# Fitting a minibinder to the strand edge of a universal stress protein

The exposed edge of a β-sheet poses a double chemical problem. Its backbone offers hydrogen bonds to a partner strand, but that strand must also fit its side chains among hydrophobic and charged neighbours. Here the edge belongs to a universal stress protein from unclassified Rhodospirillales, or possibly to one domain of it, and the binder has 63 residues. All structures and effects on binding are computational judgements of predicted interfaces, and none is measured.

Target sequence: MYKHILIATDGSGLSEKAVKHGVKLAKALKARVTGMTSTPTWLDLHAGPGAMAVASDDYEKEAEANAAKALAPIVRAAKAARVPCATVHVRHPNVWEAIIRTARAKRCDVIVMGSHGRSGMKALVLGSETNKVLAHTRIPVLVHR

Starting binder: MTEKEQLEAILRAQGPGERIENDILEPAPNHILESMLVTEDAIYEIYYDPDTGRFLYLERPAQ

A model of the two together, with the target as the first chain:
């Protein structure tokens, strides 16, 4: 039985169904939730000499604000459902790797994420990050359209 | 809890008043793929049938 669900989100509208259904699943299983989002580090985006378009301190403050916005739907849904919820903002160049490493570190037994492919298709069209998660973990993954 | 019981919990979380889902060999043209559960042992494609309001699943072998 799943007891600790990782819900990964990028804060987009495409993640909304995965968030909603992930929290409902947690309620049904009496599991807890860790909500996570990932942001590249300043160096991941500004590598190389003379590529100092934004000061690193300003970038980090904006990244924290954007992460809070991305995680808020998970926090609100979990609160409404009375599901125990924690959040984490991970700094990593690769979203898929951040998801897998976080799930392992937090001992999550299922990962919930959106497909992020084309909507409205009869088949799930998986985005590149979702495909990489599926290829690199044995933790069960629930992909929602 | 068995893998089927976990699948039933996933199906119940998708819609109101959750219906017991039948495994199928192939989806019909009107079936809508809503989600997919990928485990070490199997892949479960979870379809919604808009004509009946029920969820169905197709089990595929893991790769």
């Amino acid at each position: 039985m799943y007891k600790h669900i990782l819900i990964a989100t990028d804060g987009s509208g495409l993640s909304e169904k995965a968030v909603k259904h992930g929290v409902k699943l947690a309620k049904a299983l009496k599991a807890r939730v860790t909500g996570m989002t990932s942001t590249p580090t300043w160096l991941d985006l500004h590598a190389g000499p003379g590529a100092m378009a934004v000061a690193s301190d300003d970038y980090e403050k904006e990244a924290e604000a954007n992460a809070a916005k991305a995680l808020a739907p998970i926090v609100r849904a979990a609160k409404a459902a009375r599901v125990p919820c924690a959040t984490v903002h991970v700094r990593h160049p690769n979203v898929w790797e951040a998801i897998i490493r976080t799930a392992r570190a937090k001992r999550c037994d299922v990962i919930v994420m959106g497909s992020h492919g084309r909507s409205g298709m009869k088949a799930l069209v998986l985005g590149s990050e979702t495909n990489k998660v599926l290829a690199h973990t044995r933790i069960p993954v629930l992909v929602h359209r | 809890m068995t893998e089927k019981e976990q699948l039933e919990a996933i199906l119940r979380a998708q819609g109101p008043g959750e219906r017991i889902e039948n495994d199928i060999l192939e989806p019909a043209p009107n079936h809508i793929l809503e989600s997919m559960l990928v485990t070490e042992d199997a892949i479960y494609e979870i379809y919604y049938d808009p004509d009946t309001g029920r969820f169905l699943y197709l089990e595929r072998p893991a790769q």

In the starting model, binder E34, M36 and V38, on its second strand, pair through their backbones with target R145, V143 and V141. The binder's first helix lies against target M1, Y2, K24, L25, L29 and L142, and binder E40 forms a salt bridge with target R138. Each trial mutates the best binder so far, called the incumbent, and is compared with it.

## 1. A9G+L33E+T39N

The model says A9G+L33E+T39N greatly weakens the interface. In the incumbent, binder A9 rests on target L29, binder L33 on target L124 and binder T39 on target P140. The variant cannot be placed reliably, so its contacts are unknown. Glycine tends to destabilise helices and glutamate is a poor partner for leucine, but neither can be singled out.

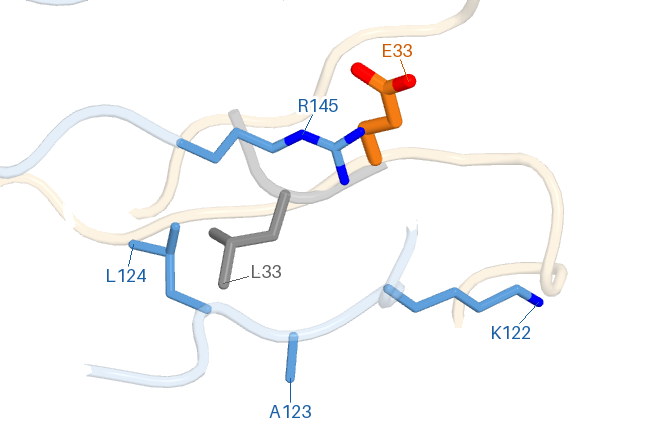
L33E near target K122, A123, L124 and R145, with the variant laid onto the earlier pose, the old side chain gray, the new one orange and target residues blue. In every panel, a dashed line is a polar contact in that particular model; the description keeps to bonds found in a majority of the models.

## 2. Q14F+S35A

With Q14F+S35A, predicted binding comes out about equal to the incumbent's. Binder Q14, in a loop, only grazes the target, whereas phenylalanine lies against target H21, L142 and H144. Alanine at strand position 35 keeps serine's contact with target H144, suggesting that the hydroxyl is dispensable. The added contact brings no clear benefit, and the starting design stays.

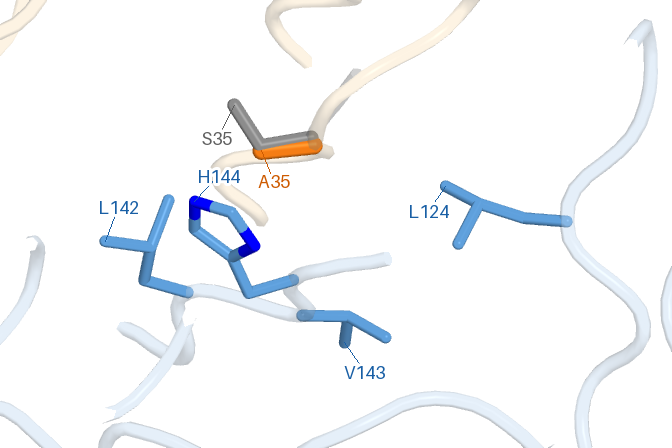
S35A beside target L124, L142, V143 and H144.

## 3. M1W+I10T+L37H

Predicted binding strength for the M1W+I10T+L37H variant seems far lower than the incumbent's. Binder W1 keeps methionine's partners, but the smaller T10 loses target L25. Binder H37 still meets target L142 and adds a hydrogen bond to target Y2, while binder M36 leaves target L126. Placing polar groups around target L142 may cost more than the new bond returns.

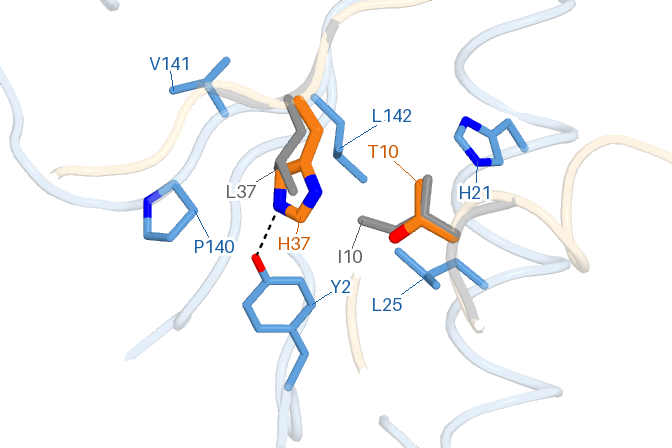
L37H and I10T among target Y2, H21, L25, P140, V141 and L142.

## 4. A13Q+S35A

Setting A13Q+S35A against the incumbent, the advantage in predicted binding goes to the incumbent. On the binder helix, A13 touches target K24 and L25, but glutamine keeps only K24, and binder A9 loses target L29. Binder A35 still meets target H144. The helix appears less well seated in this combination.

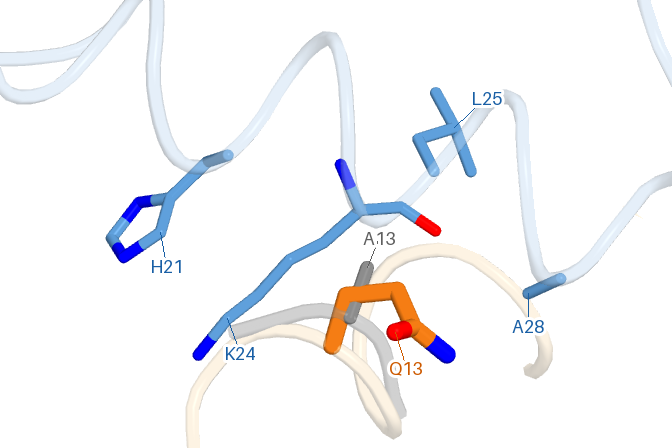
A13Q beside target H21, K24, L25 and A28.

## 5. E34D+S35Y+V38M

The model says E34D+S35Y+V38M severely weakens the interface. Binder positions 34 and 38 retain their backbone pairing, and M38 still touches target L134. Tyrosine at 35 extends beyond target H144 to H21 and L142, while binder I10 loses target L142 and binder A13 loses target L25. The large ring may crowd the helix away, although the other mutations could contribute.

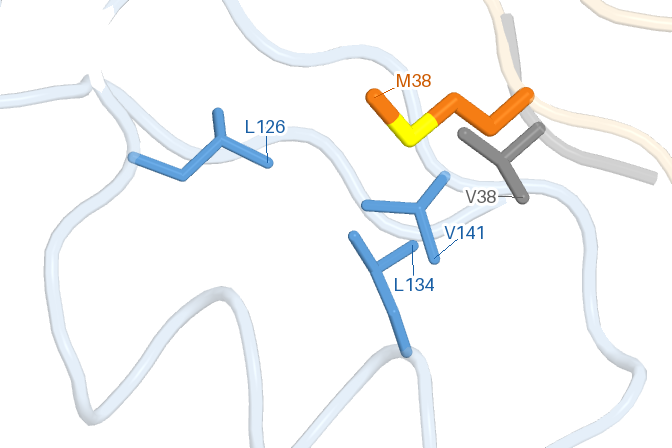
V38M beside target L126, L134 and V141.

## 6. E34R+M36I

With E34R+M36I, predicted binding comes out weaker than the incumbent's. The strands remain paired, and binder I36 keeps target L124 while exchanging methionine's contact with target L126 for V143. Binder R34 brings a positive charge next to target R145, so repulsion is a plausible cause, as is isoleucine's shorter reach.

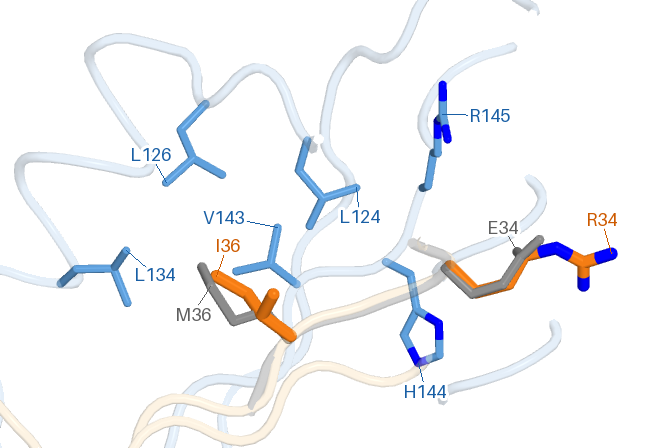
M36I and E34R among target L124, L126, L134, V143, H144 and R145.

## 7. I10V+E34W

Predicted binding strength for the I10V+E34W variant seems lower than the incumbent's. Binder V10 retains target L25 and L142, and binder W34 adds contact with target H144 while staying paired with R145. No lost contact explains the decline. Valine may fill its space less completely, or the missing negative charge may matter.

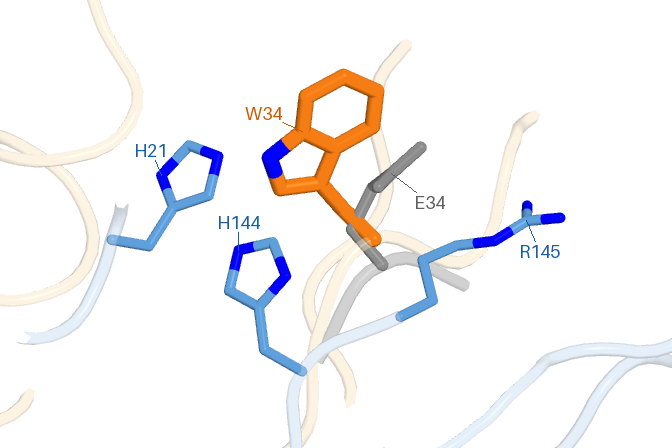
E34W beside target H21, H144 and R145.

## 8. E34I+M36Q+L37V

Comparing E34I+M36Q+L37V with the incumbent, predicted binding favours the incumbent by a wide margin. No dependable binding arrangement emerges. The mutations remove the strand's acid near target R145, put a polar amide where methionine meets target L124 and L126, and shorten the side chain facing target L142. Any of these could be responsible.

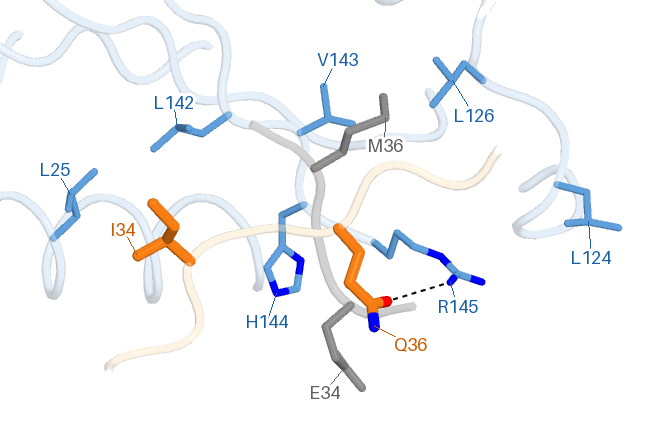
M36Q and E34I with target L25, L124, L126, L142, V143, H144 and R145.

## 9. Q6N+A13Q

The model says Q6N+A13Q strengthens the interface. The shorter N6 keeps glutamine's contacts with target M1 and Y2 and adds a hydrogen bond to the Y2 backbone. Binder Q13 touches target K24 and A28, giving up L25, and its backbone bonds to target H21. Binder E5 replaces binder M1 against target M1.

Since A13Q also appears in the unfavourable trial 4, the gain may depend on N6 anchoring the helix, though neither mutation is tested alone. Both are carried forward in the new incumbent.

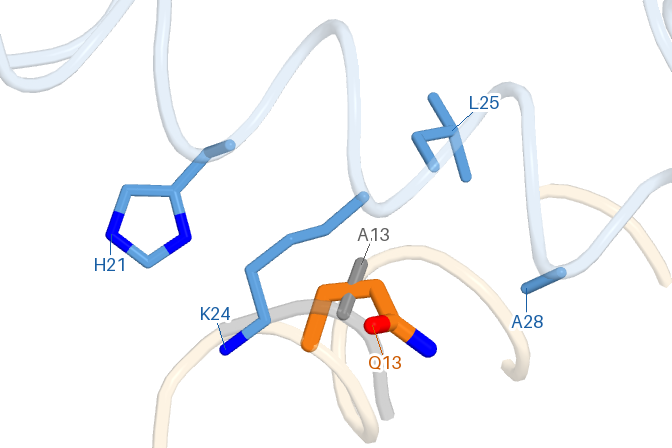
A13Q beside target H21, K24, L25 and A28.

## 10. L33V+V38Y

With L33V+V38Y, predicted binding comes out weaker than the incumbent's. Binder V33 keeps target L124 and adds a backbone hydrogen bond to target R145. Binder Y38 reaches target V143 as well as L134, but neighbouring T39 loses target P140. The bulky ring may displace this end of the binder strand.

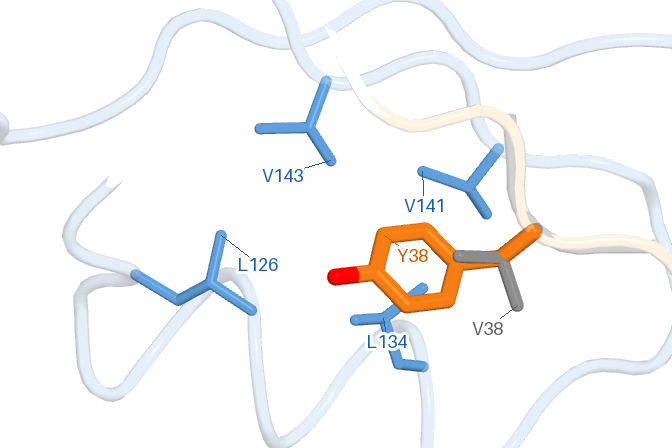
V38Y beside target L126, L134, V141 and V143.

## 11. N6I+M36F

Predicted binding strength for the N6I+M36F variant seems level with the incumbent's. Binder I6 trades asparagine's hydrogen bond and contacts for target L25, V110 and P140. Binder F36 covers target L124, L126 and V143, where the incumbent's methionine lies only on L126. However, binder Q13 loses its backbone bond to target H21, and binder E34 loses the salt bridge it makes to target R145 in the incumbent. Hydrophobic gains may offset polar losses, and neither mutation is kept.

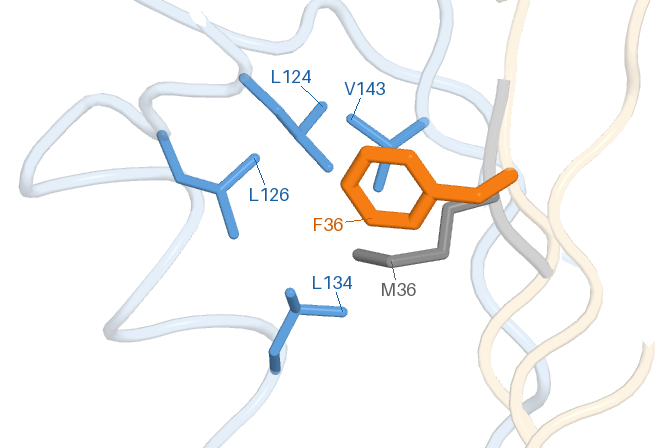
M36F among target L124, L126, L134 and V143.

## 12. I32W+E34W+V38I

Setting I32W+E34W+V38I against the incumbent, a large advantage in predicted binding goes to the incumbent. Binder W32 rests on target R145, which isoleucine only brushes, and I38 preserves valine's contacts. Binder W34 meets target H21 and H144 but forfeits glutamate's salt bridges to target K17 and R145, along with the backbone pairing to R145. Several helix contacts also disappear. As in trial 7, aromatic contact seems a poor substitute for the acid.

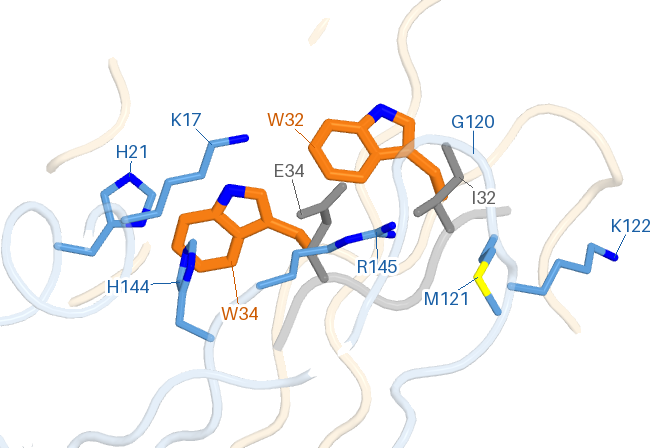
E34W and I32W among target K17, H21, G120, M121, K122, H144 and R145.

## 13. N6R+V38M

The model says N6R+V38M greatly weakens the interface. Binder R6 loses the hydrogen bond to target Y2 and scarcely reaches target M1, while binder E5, A9 and I10 each lose a contact. Binder M38 adds target L126 and V143 to L134. Arginine may unseat the helix, but V38M also accompanies helix losses in trial 5, so the cause remains open.

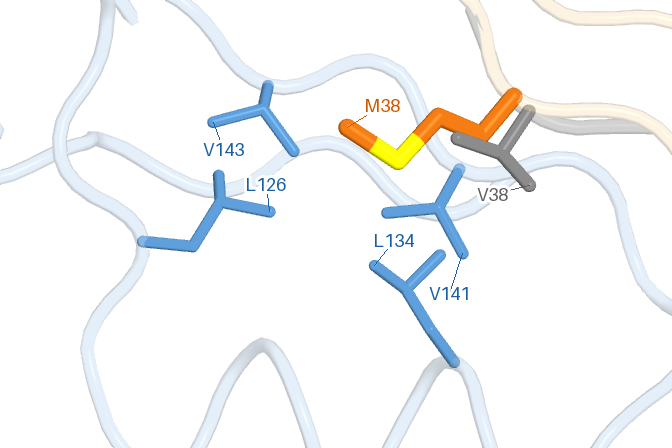
V38M among target L126, L134, V141 and V143.

## 14. Q14F+S35A+F55Y

With Q14F+S35A+F55Y, predicted binding comes out stronger than the incumbent's. Binder F14 lies against target H21, which glutamine only skims, and A35 keeps target H144. Binder Q13 loses its backbone bond to target H21. Position 55, on the fourth strand, has no consistent target contact as either residue.

Q14F+S35A ties in trial 2, so the gain may reflect the altered helix, an indirect effect of Y55, or both. All three mutations enter the new incumbent.

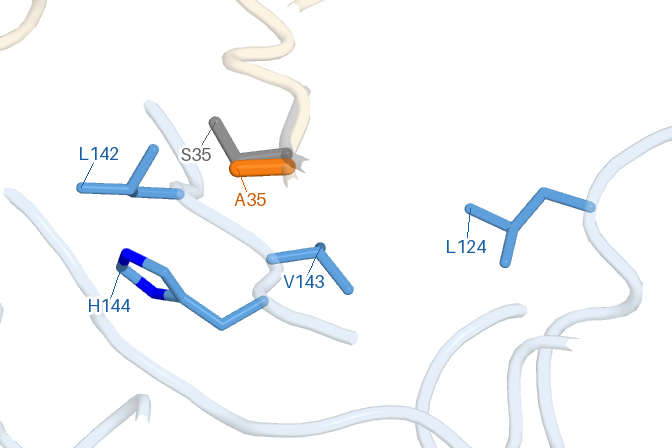
S35A beside target L124, L142, V143 and H144.

## 15. H31Q+I46V

Predicted binding strength for the H31Q+I46V variant seems far lower than the incumbent's. Neither loop position 31 nor position 46, on the third strand, steadily touches the target before or after mutation. Yet binder N6 loses its bond to target Y2, and binder A9 and I10 leave target L29 and L142. Binder Q13 and F14 gain target A28 and L142, respectively. A change within the binder may have shifted its helix.

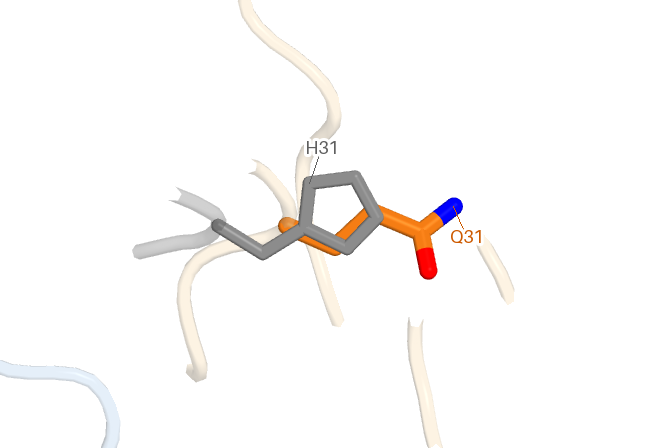
H31Q, with no target residue close enough to be drawn.

## 16. K4R+I46V

Comparing K4R+I46V with the incumbent, the advantage in predicted binding lies with the incumbent. Neither helix position 4 nor position 46 makes lasting target contact, although binder M36 loses target L124. The contacts explain little. I46V is shared with trial 15, which suggests, without proving, that isoleucine supports the binder's fold.

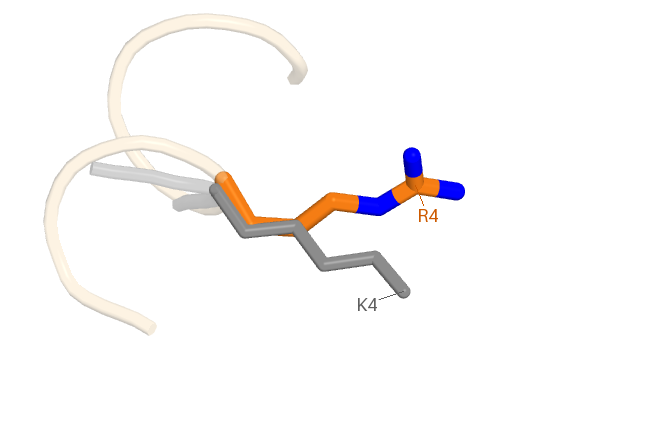
K4R, with no target residue close enough to be drawn.

## What the predictions favour

The best design comes from trial 14. It carries Q6N+A13Q+Q14F+S35A+F55Y, has a confidently modelled interface and is predicted to bind far better than the start.

Final binder: MTEKENLEAILRQFGPGERIENDILEPAPNHILEAMLVTEDAIYEIYYDPDTGRYLYLERPAQ

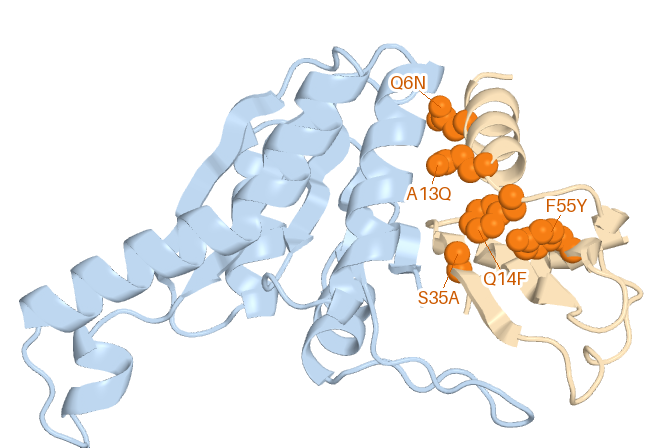
The whole final complex, with the target pale blue, the binder pale orange and side chains that differ from the start as orange spheres.

The predictions favour a binder strand paired through positions 34, 36 and 38. Glutamate suits 34, between target K17 and R145, and every variant replacing it fares worse. Hydrophobic side chains suit 33 and 36 near target L124, and 37 against target L142. Small residues suit the rest, with alanine or serine at 35 and valine at 38. Binder T39 and E40 complete this edge against target P140 and R138, although E40 is never varied.

On the helix, the favoured design has asparagine at 6 bonding to the target Y2 backbone, alanine at 9 against target L29, and isoleucine at 10 on target L25 and L142. Glutamine at 13 and phenylalanine at 14 engage target H21, but their benefit appears only in combination with other mutations.

Because mutations are always tested together, the cautions are provisional. The predictions argue against losing the acid at 34, adding polarity at the hydrophobic positions, enlarging 35 or 38, and trimming I46. Above all, they disfavour extra local contact that comes with a loosened helix or broken strand pairing.